Substitutions in a minibinder against 7,8-dihydroneopterin aldolase

The starting design was an 85-residue helical minibinder, set with its first two helices against 7,8-dihydroneopterin aldolase, a folate biosynthesis enzyme, here from Actinomycetota. Every structure was modelled, and each statement about binding came from a computed assessment of the interface, not from measurement.

Target sequence: MIVEVHGLELFGRHGVGDDERRDGQTFLVDVTLDIAEPKEDEIEATIDYRSVRDIVRSINDSESYQLLETFAAKIADALNTELRVQRVRVSVRKPGIAWAEWTGVTCERP

Starting design: NNLTLRQIPRKLRKYDRRINQLREEFKSEPGSEKNIAIEELRREVRAFQGEVARKAMAEDYDLEELNRQFYELAGKYEALLRLVA

The predicted pose of the binder on its target:
């Protein structure tokens, strides 16, 4: 079963440039979780997408990273560890650039 | 006045992209009136993006107030476009 949180909008202080980290910018995060199919029609039988939001927000707010790859990896590690799912895919997009719609990275765990 | 919490960030991303295009276009004219205005509005847009993102995640916001703030910023954006035309 695939659970998705798509287009999670964050404001974060990540980037190689000092101005980027000082001023901040928008990041769009997509999370894909591979879980066992729920056996019961209850929230406790699946992953609460609000937990995904809160974990991602915590990583975004706790540190300032230079590399988008590092930011994505920290998110993926936290989700994989705290939610104990079979697989995590995290995509982070930077939409505020002048010459493309966005640039981004994707990280999987394991 | 009628923008949703999803529409405001989407419009702000478009403003930020256009402002970054203008930064690149006018980067050879540091300290010009146009560059000063570009940098000032860039900071205002990003500050508001941060405010909207925080309030949306906290589920603690006044949408009418966010709309009022957005349209004030939109007016400044239109003024910047006229300045750099």
């Amino acid at each position: 079963m695939i659970v998705e949180v798509h287009g999670l909008e964050l404001f974060g202080r990540h980037g190689v440039g000092d101005d980027e980290r000082r001023d901040g910018q928008t990041f769009l995060v997509d999370v894909t979780l591979d879980i066992a199919e729920p056996k019961e029609d209850e929230i406790e039988a699946t992953i609460d997408y609000r937990s995904v939001r809160d974990i991602v927000r915590s990583i975004n707010d706790s540190e300032s990273y230079q590399l988008l790859e590092t930011f994505a990896a920290k998110i993926a590690d936290a989700l994989n560890t705290e939610l104990r799912v079979q697989r995590v895919r995290v995509s982070v997009r930077k939409p505020g650039i002048a010459w493309a719609e966005w640039t981004g990275v994707t990280c999987e765990r394991p | 006045n009628n923008l949703t919490l999803r529409q405001i960030p989407r419009k702000l991303r478009k403003y930020d992209r256009r402002i970054n295009q203008l930064r690149e276009e006018f980067k050879s004219e540091p300290g010009s009136e146009k560059n000063i205005a570009i940098e000032e509005l860039r900071r205002e847009v990003r500050a508001f993006q941060g405010e909207v993102a925080r309030k949306a995640m906290a589920e603690d916001y006044d949408l009418e107030e966010l709309n009022r703030q957005f349209y004030e910023l939109a007016g400044k954006y239109e003024a910047l476009l006229r300045l750099v035309a």

On binder helix 1, R13 formed a salt bridge with target E9 and lay against target T26, L28 and P95. Binder R17, N20 and Q21 hydrogen-bonded to the backbone of a target loop at E101, G96 and A98, respectively. On helix 2, R42 paired with target D23, while R46 and Q49 rested on target F11. Further along, binder M57 met target L8, L10 and R57, and binder E59 paired with target R53. Each trial made one substitution in the incumbent, the best design up to that point.

Trial 1 made R13W in helix 1. One would expect this variant to bind far more weakly than the starting design. The arginine's salt bridge with target E9 could not be made by tryptophan, and the variant could not be placed on the target with confidence. Lost charge and added ring bulk may both have contributed.

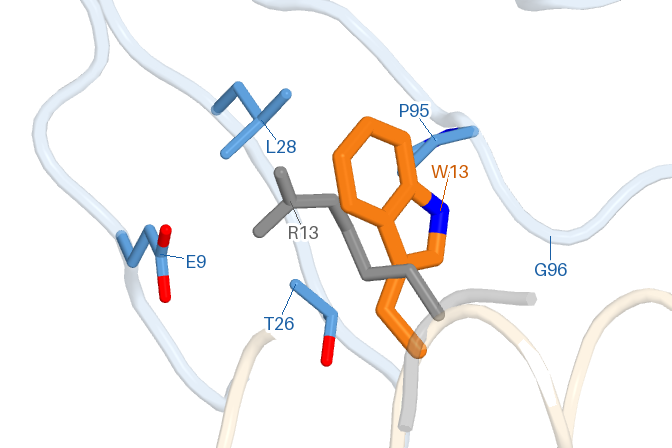
R13W near target E9, T26, L28 and P95, with the old side chain in gray, the new one in orange and target residues in blue. Dashes in these pictures mark polar contacts in a single prediction; the text follows the consensus of the predictions, so the two can differ.

Trial 2 made P9M in helix 1. The variant showed improved predicted binding and became the incumbent. Proline had only grazed target E9, whereas methionine lay against it. Longer reach probably helped, and removing a proline may also have steadied the helix.

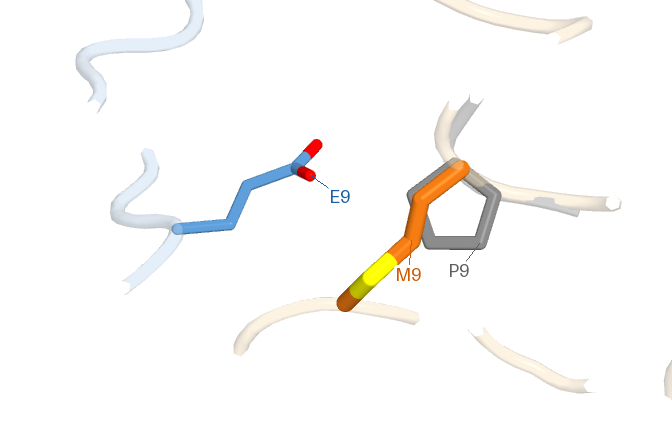
P9M beside target E9.

Trial 3 made M9L. This variant may well bind about as tightly as the incumbent, by prediction, and methionine stayed. Leucine leaned on target E9 as methionine had, suggesting that either helix-friendly, nonpolar side chain could supply the contact.

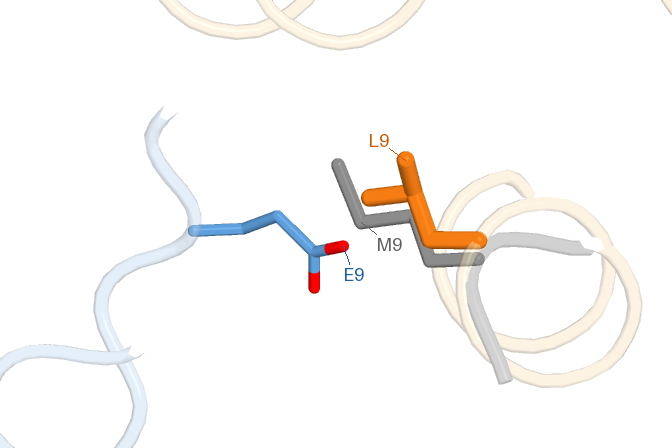
M9L beside target E9.

Trial 4 made D16S in helix 1. Set against the incumbent, it was a weaker predicted binder and was dropped. Aspartate had brushed target G96, and serine made no lasting contact. Binder R17 meanwhile gained contact with target G96 and a salt bridge with target E101, so the contacts did not readily explain the decline.

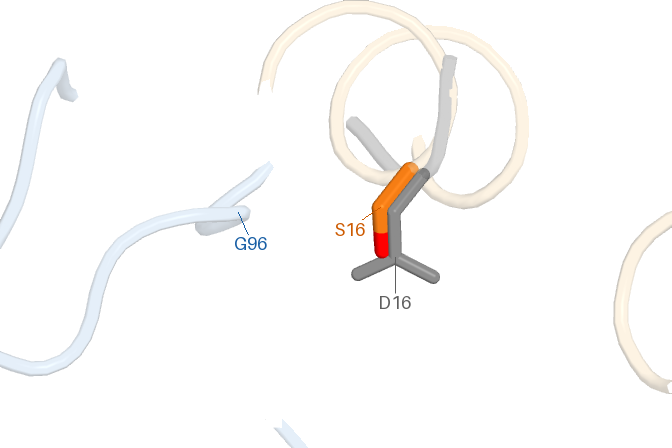
D16S beside target G96.

Trial 5 made N20D in helix 1. Upon this substitution, the complex was predicted to form less readily, and asparagine stayed. Its hydrogen bond to the backbone of target G96 gave way to glancing contacts with G96 and A98. The two side chains are similar in shape, but aspartate lacks the amide NH2, so the site probably needed a hydrogen-bond donor.

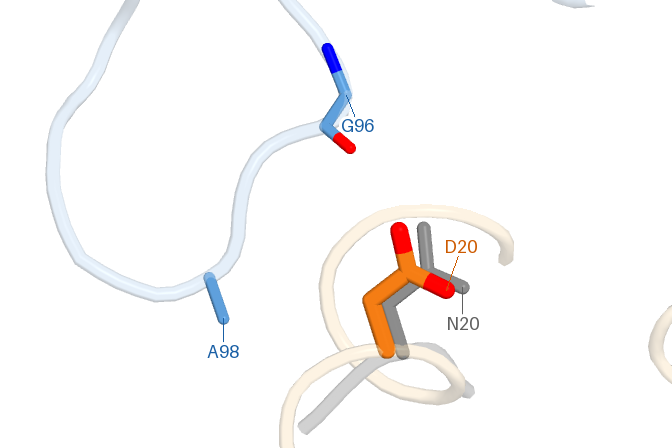
N20D near target G96 and A98.

Trial 6 made Q49D in helix 2. For this variant, we would expect binding far weaker than the incumbent's, and it was discarded. Glutamine had rested on target F11 and hydrogen-bonded to target T26; with aspartate, no reliable bound arrangement emerged. A shorter, charged side chain was presumably ill suited to reaching the threonine while lying against an aromatic ring.

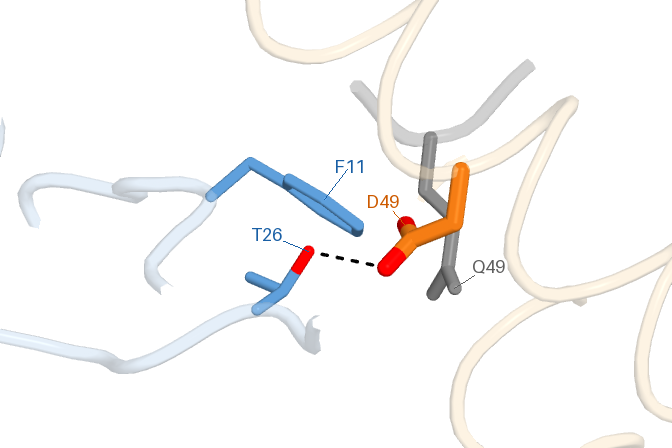
Q49D near target F11 and T26.

Trial 7 made R46K in helix 2. One would expect this variant to bind more tightly, and it replaced the incumbent. Lysine kept arginine's contact with target F11 and its hydrogen bond to the backbone of target G24, but lay against D23 instead of Q25. Its slimmer tip may have fitted better, while keeping a positive charge near the aspartate.

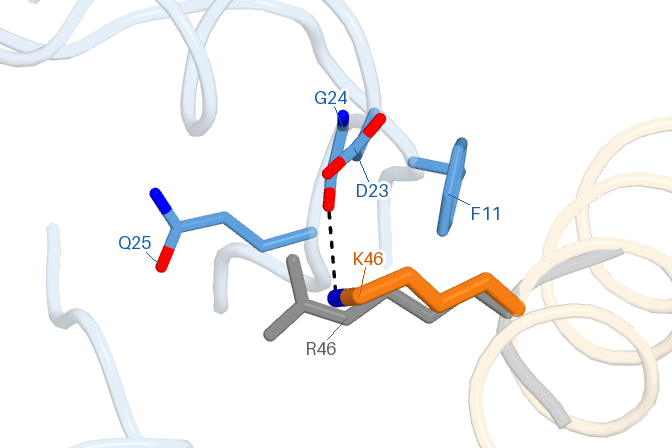
R46K among target F11, D23, G24 and Q25.

Trial 8 made K46I. The variant showed reduced predicted binding, so lysine was kept. Isoleucine still met target F11 and D23, but its side chain could not hydrogen-bond to the G24 backbone. Binder R23 also lost a salt bridge with target D19, and binder R42 lost its close fit against target D23. Nonpolar contact alone seemed insufficient here.

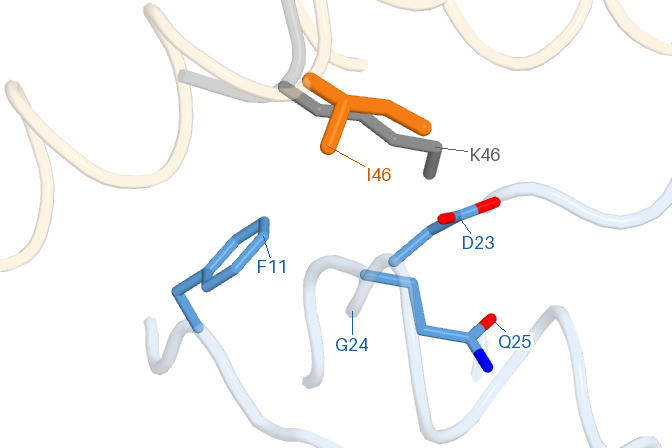
K46I among target F11, D23, G24 and Q25.

Trial 9 made R13Y. Taken alone, the substitution was predicted to leave binding far weaker than the incumbent's, and it was dropped. Tyrosine stayed against target T26 and P95 but lost L28 and the E9 salt bridge. Although binder R17 gained contact with target G96, binder K46, M57 and E59 lost their respective contacts with target F11, L10 and R50. Such distant losses suggested that the whole binder had shifted.

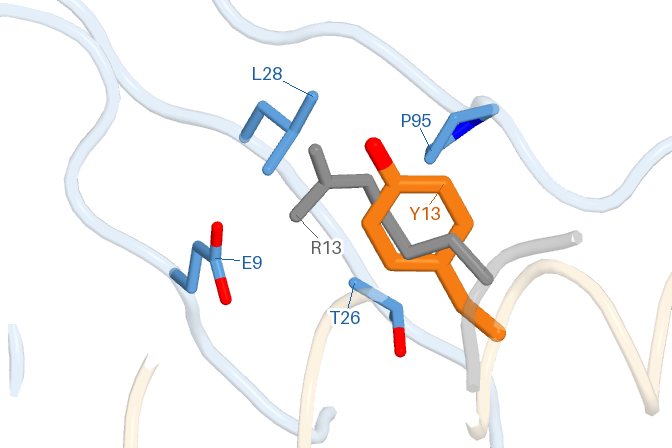
R13Y near target E9, T26, L28 and P95.

Trial 10 made R42H in helix 2. Set against the incumbent, the variant was a weaker binder in the model, and arginine remained. It had lain along target D23 and formed a salt bridge with it; histidine, shorter and mostly neutral, scarcely reached that residue. Binder K46 gained contact with target G24, but binder R23 lost its pairing with target D19. This acidic patch appeared to favor long, positive side chains.

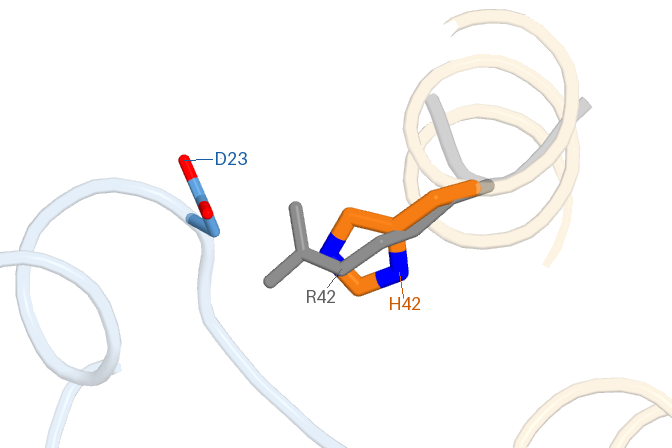
R42H beside target D23.

Trial 11 made A58D in helix 2. Upon this substitution, the complex was predicted to form more readily, and the variant became the incumbent. Alanine had made no persistent contact, whereas aspartate formed a salt bridge with target R57. The gain probably came from giving that arginine an opposite charge, next to the pairings of binder E59 with target R50 and R53.

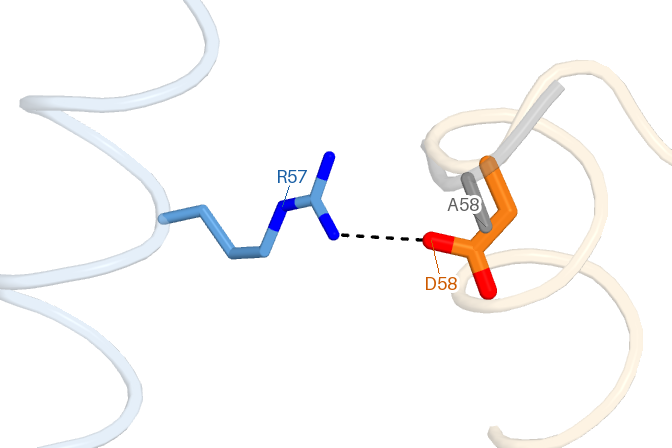
A58D beside target R57.

Trial 12 made R17F in helix 1. We would expect binding weaker than the incumbent's, and the variant was set aside. In the incumbent, arginine only skimmed target P95 to A98, A100 and E101. Phenylalanine settled against I97 and A98, but binder R13 lost contact with target P95 and binder Q21 lost its hydrogen bond to the A98 backbone. The ring seemed to gain its contacts at its neighbors' expense.

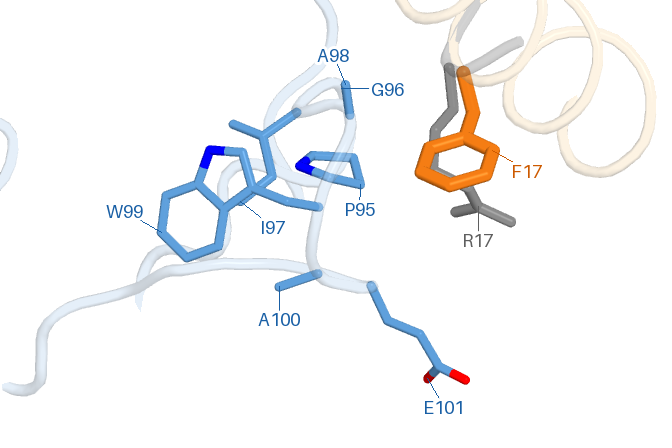
R17F beside the target stretch from P95 to E101.

Trial 13 made R17K. One would expect this variant to bind more tightly, and it took over as incumbent. In place of arginine's faint contacts, lysine hydrogen-bonded to the backbone of target P95, I97, A100 and E101. Its compact ammonium group probably fitted among the loop's carbonyl oxygens in a way that neither a broad guanidinium group nor a nonpolar ring could.

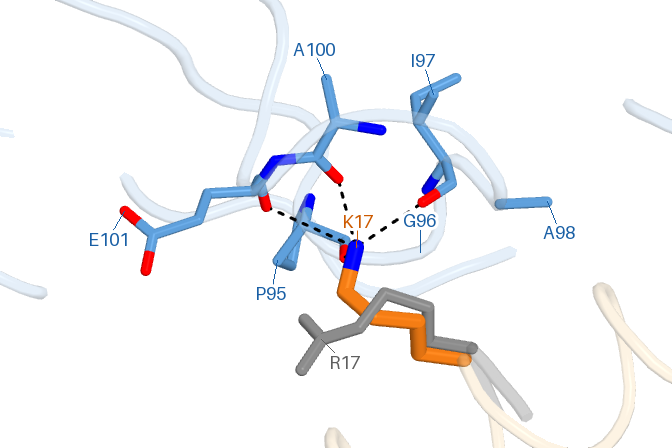
R17K among target P95, G96, I97, A98, A100 and E101.

Trial 14 made R13H. The variant showed greatly reduced predicted binding and was discarded. Histidine lost the salt bridge with target E9 and the contacts with T26 and L28, keeping only a slight touch on P95. It apparently supplied neither the reach nor the dependable charge of arginine.

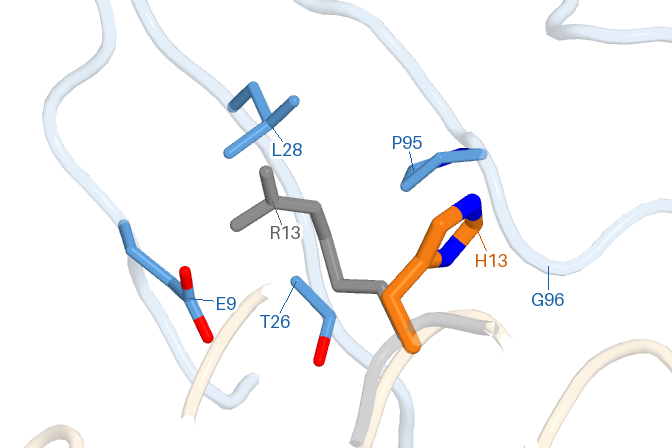
R13H near target E9, T26, L28 and P95.

Trial 15 made E59P in the loop after helix 2. Taken alone, this variant may well bind less tightly, as modelled, and glutamate stayed. Its salt bridges with target R50 and R53 vanished, and proline held no contact of its own. Binder M57 also came away from target L8, L10 and R53. Beyond removing the charge, proline may have distorted the adjoining backbone.

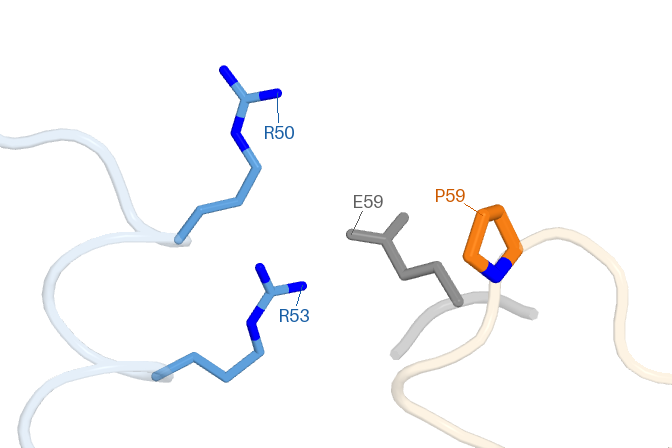
E59P near target R50 and R53.

Trial 16 made R13I. Set against the incumbent, it was a weaker predicted binder and was not kept. Isoleucine retained target T26 and P95 but lost L28 and the E9 salt bridge. Binder K17 gained contact with target G96 and lost its hydrogen bond to the E101 backbone. The decline was smaller than with tryptophan, tyrosine or histidine, suggesting that losing arginine was costly and that a ring added a further penalty.

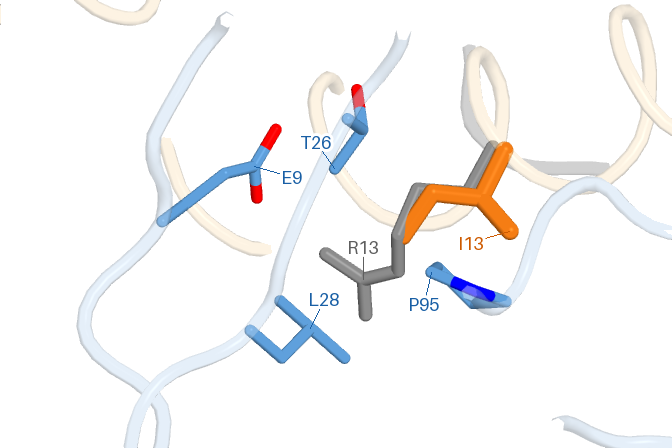
R13I near target E9, T26, L28 and P95.

The best design overall came from trial 13 and carried P9M, R17K, R46K and A58D. It was predicted to bind far better than the starting design, with a confidently modelled interface.

Final design: NNLTLRQIMRKLRKYDKRINQLREEFKSEPGSEKNIAIEELRREVKAFQGEVARKAMDEDYDLEELNRQFYELAGKYEALLRLVA

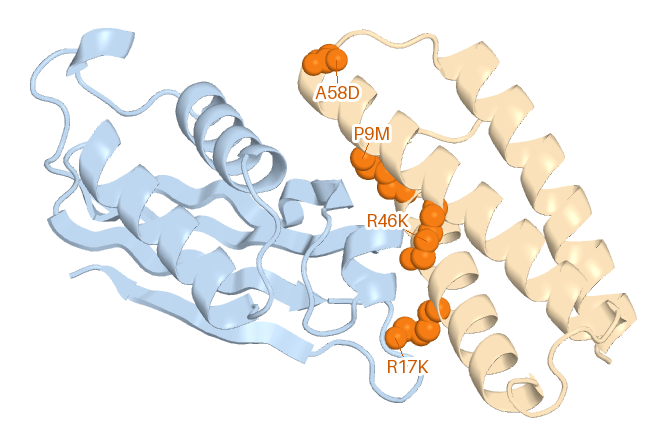
The final complex, with the target in pale blue, the binder in pale orange and the side chains that differ from the start as orange spheres.

On binder helix 1, the predictions favored arginine at 13, spanning target T26, L28 and P95 and pairing with E9, and methionine or leucine at 9. Facing the target's P95 to E101 backbone, they favored hydrogen-bond donors, lysine at 17 and asparagine at 20. Aspartate was preferred to serine at 16, for unclear reasons.

Around target F11 and D23, they favored long side chains with polar tips: arginine at binder position 42, lysine at 46 and glutamine at 49. Opposite target R50, R53 and R57, they favored acidic residues at 58 and 59. Binder Q21, R23 and M57 also contributed contacts but were never varied. The changes most strongly disfavored were aromatic rings at 13 and aspartate at 49, followed by isoleucine at 13 or 46, phenylalanine at 17, aspartate at 20, histidine at 42 and proline at 59.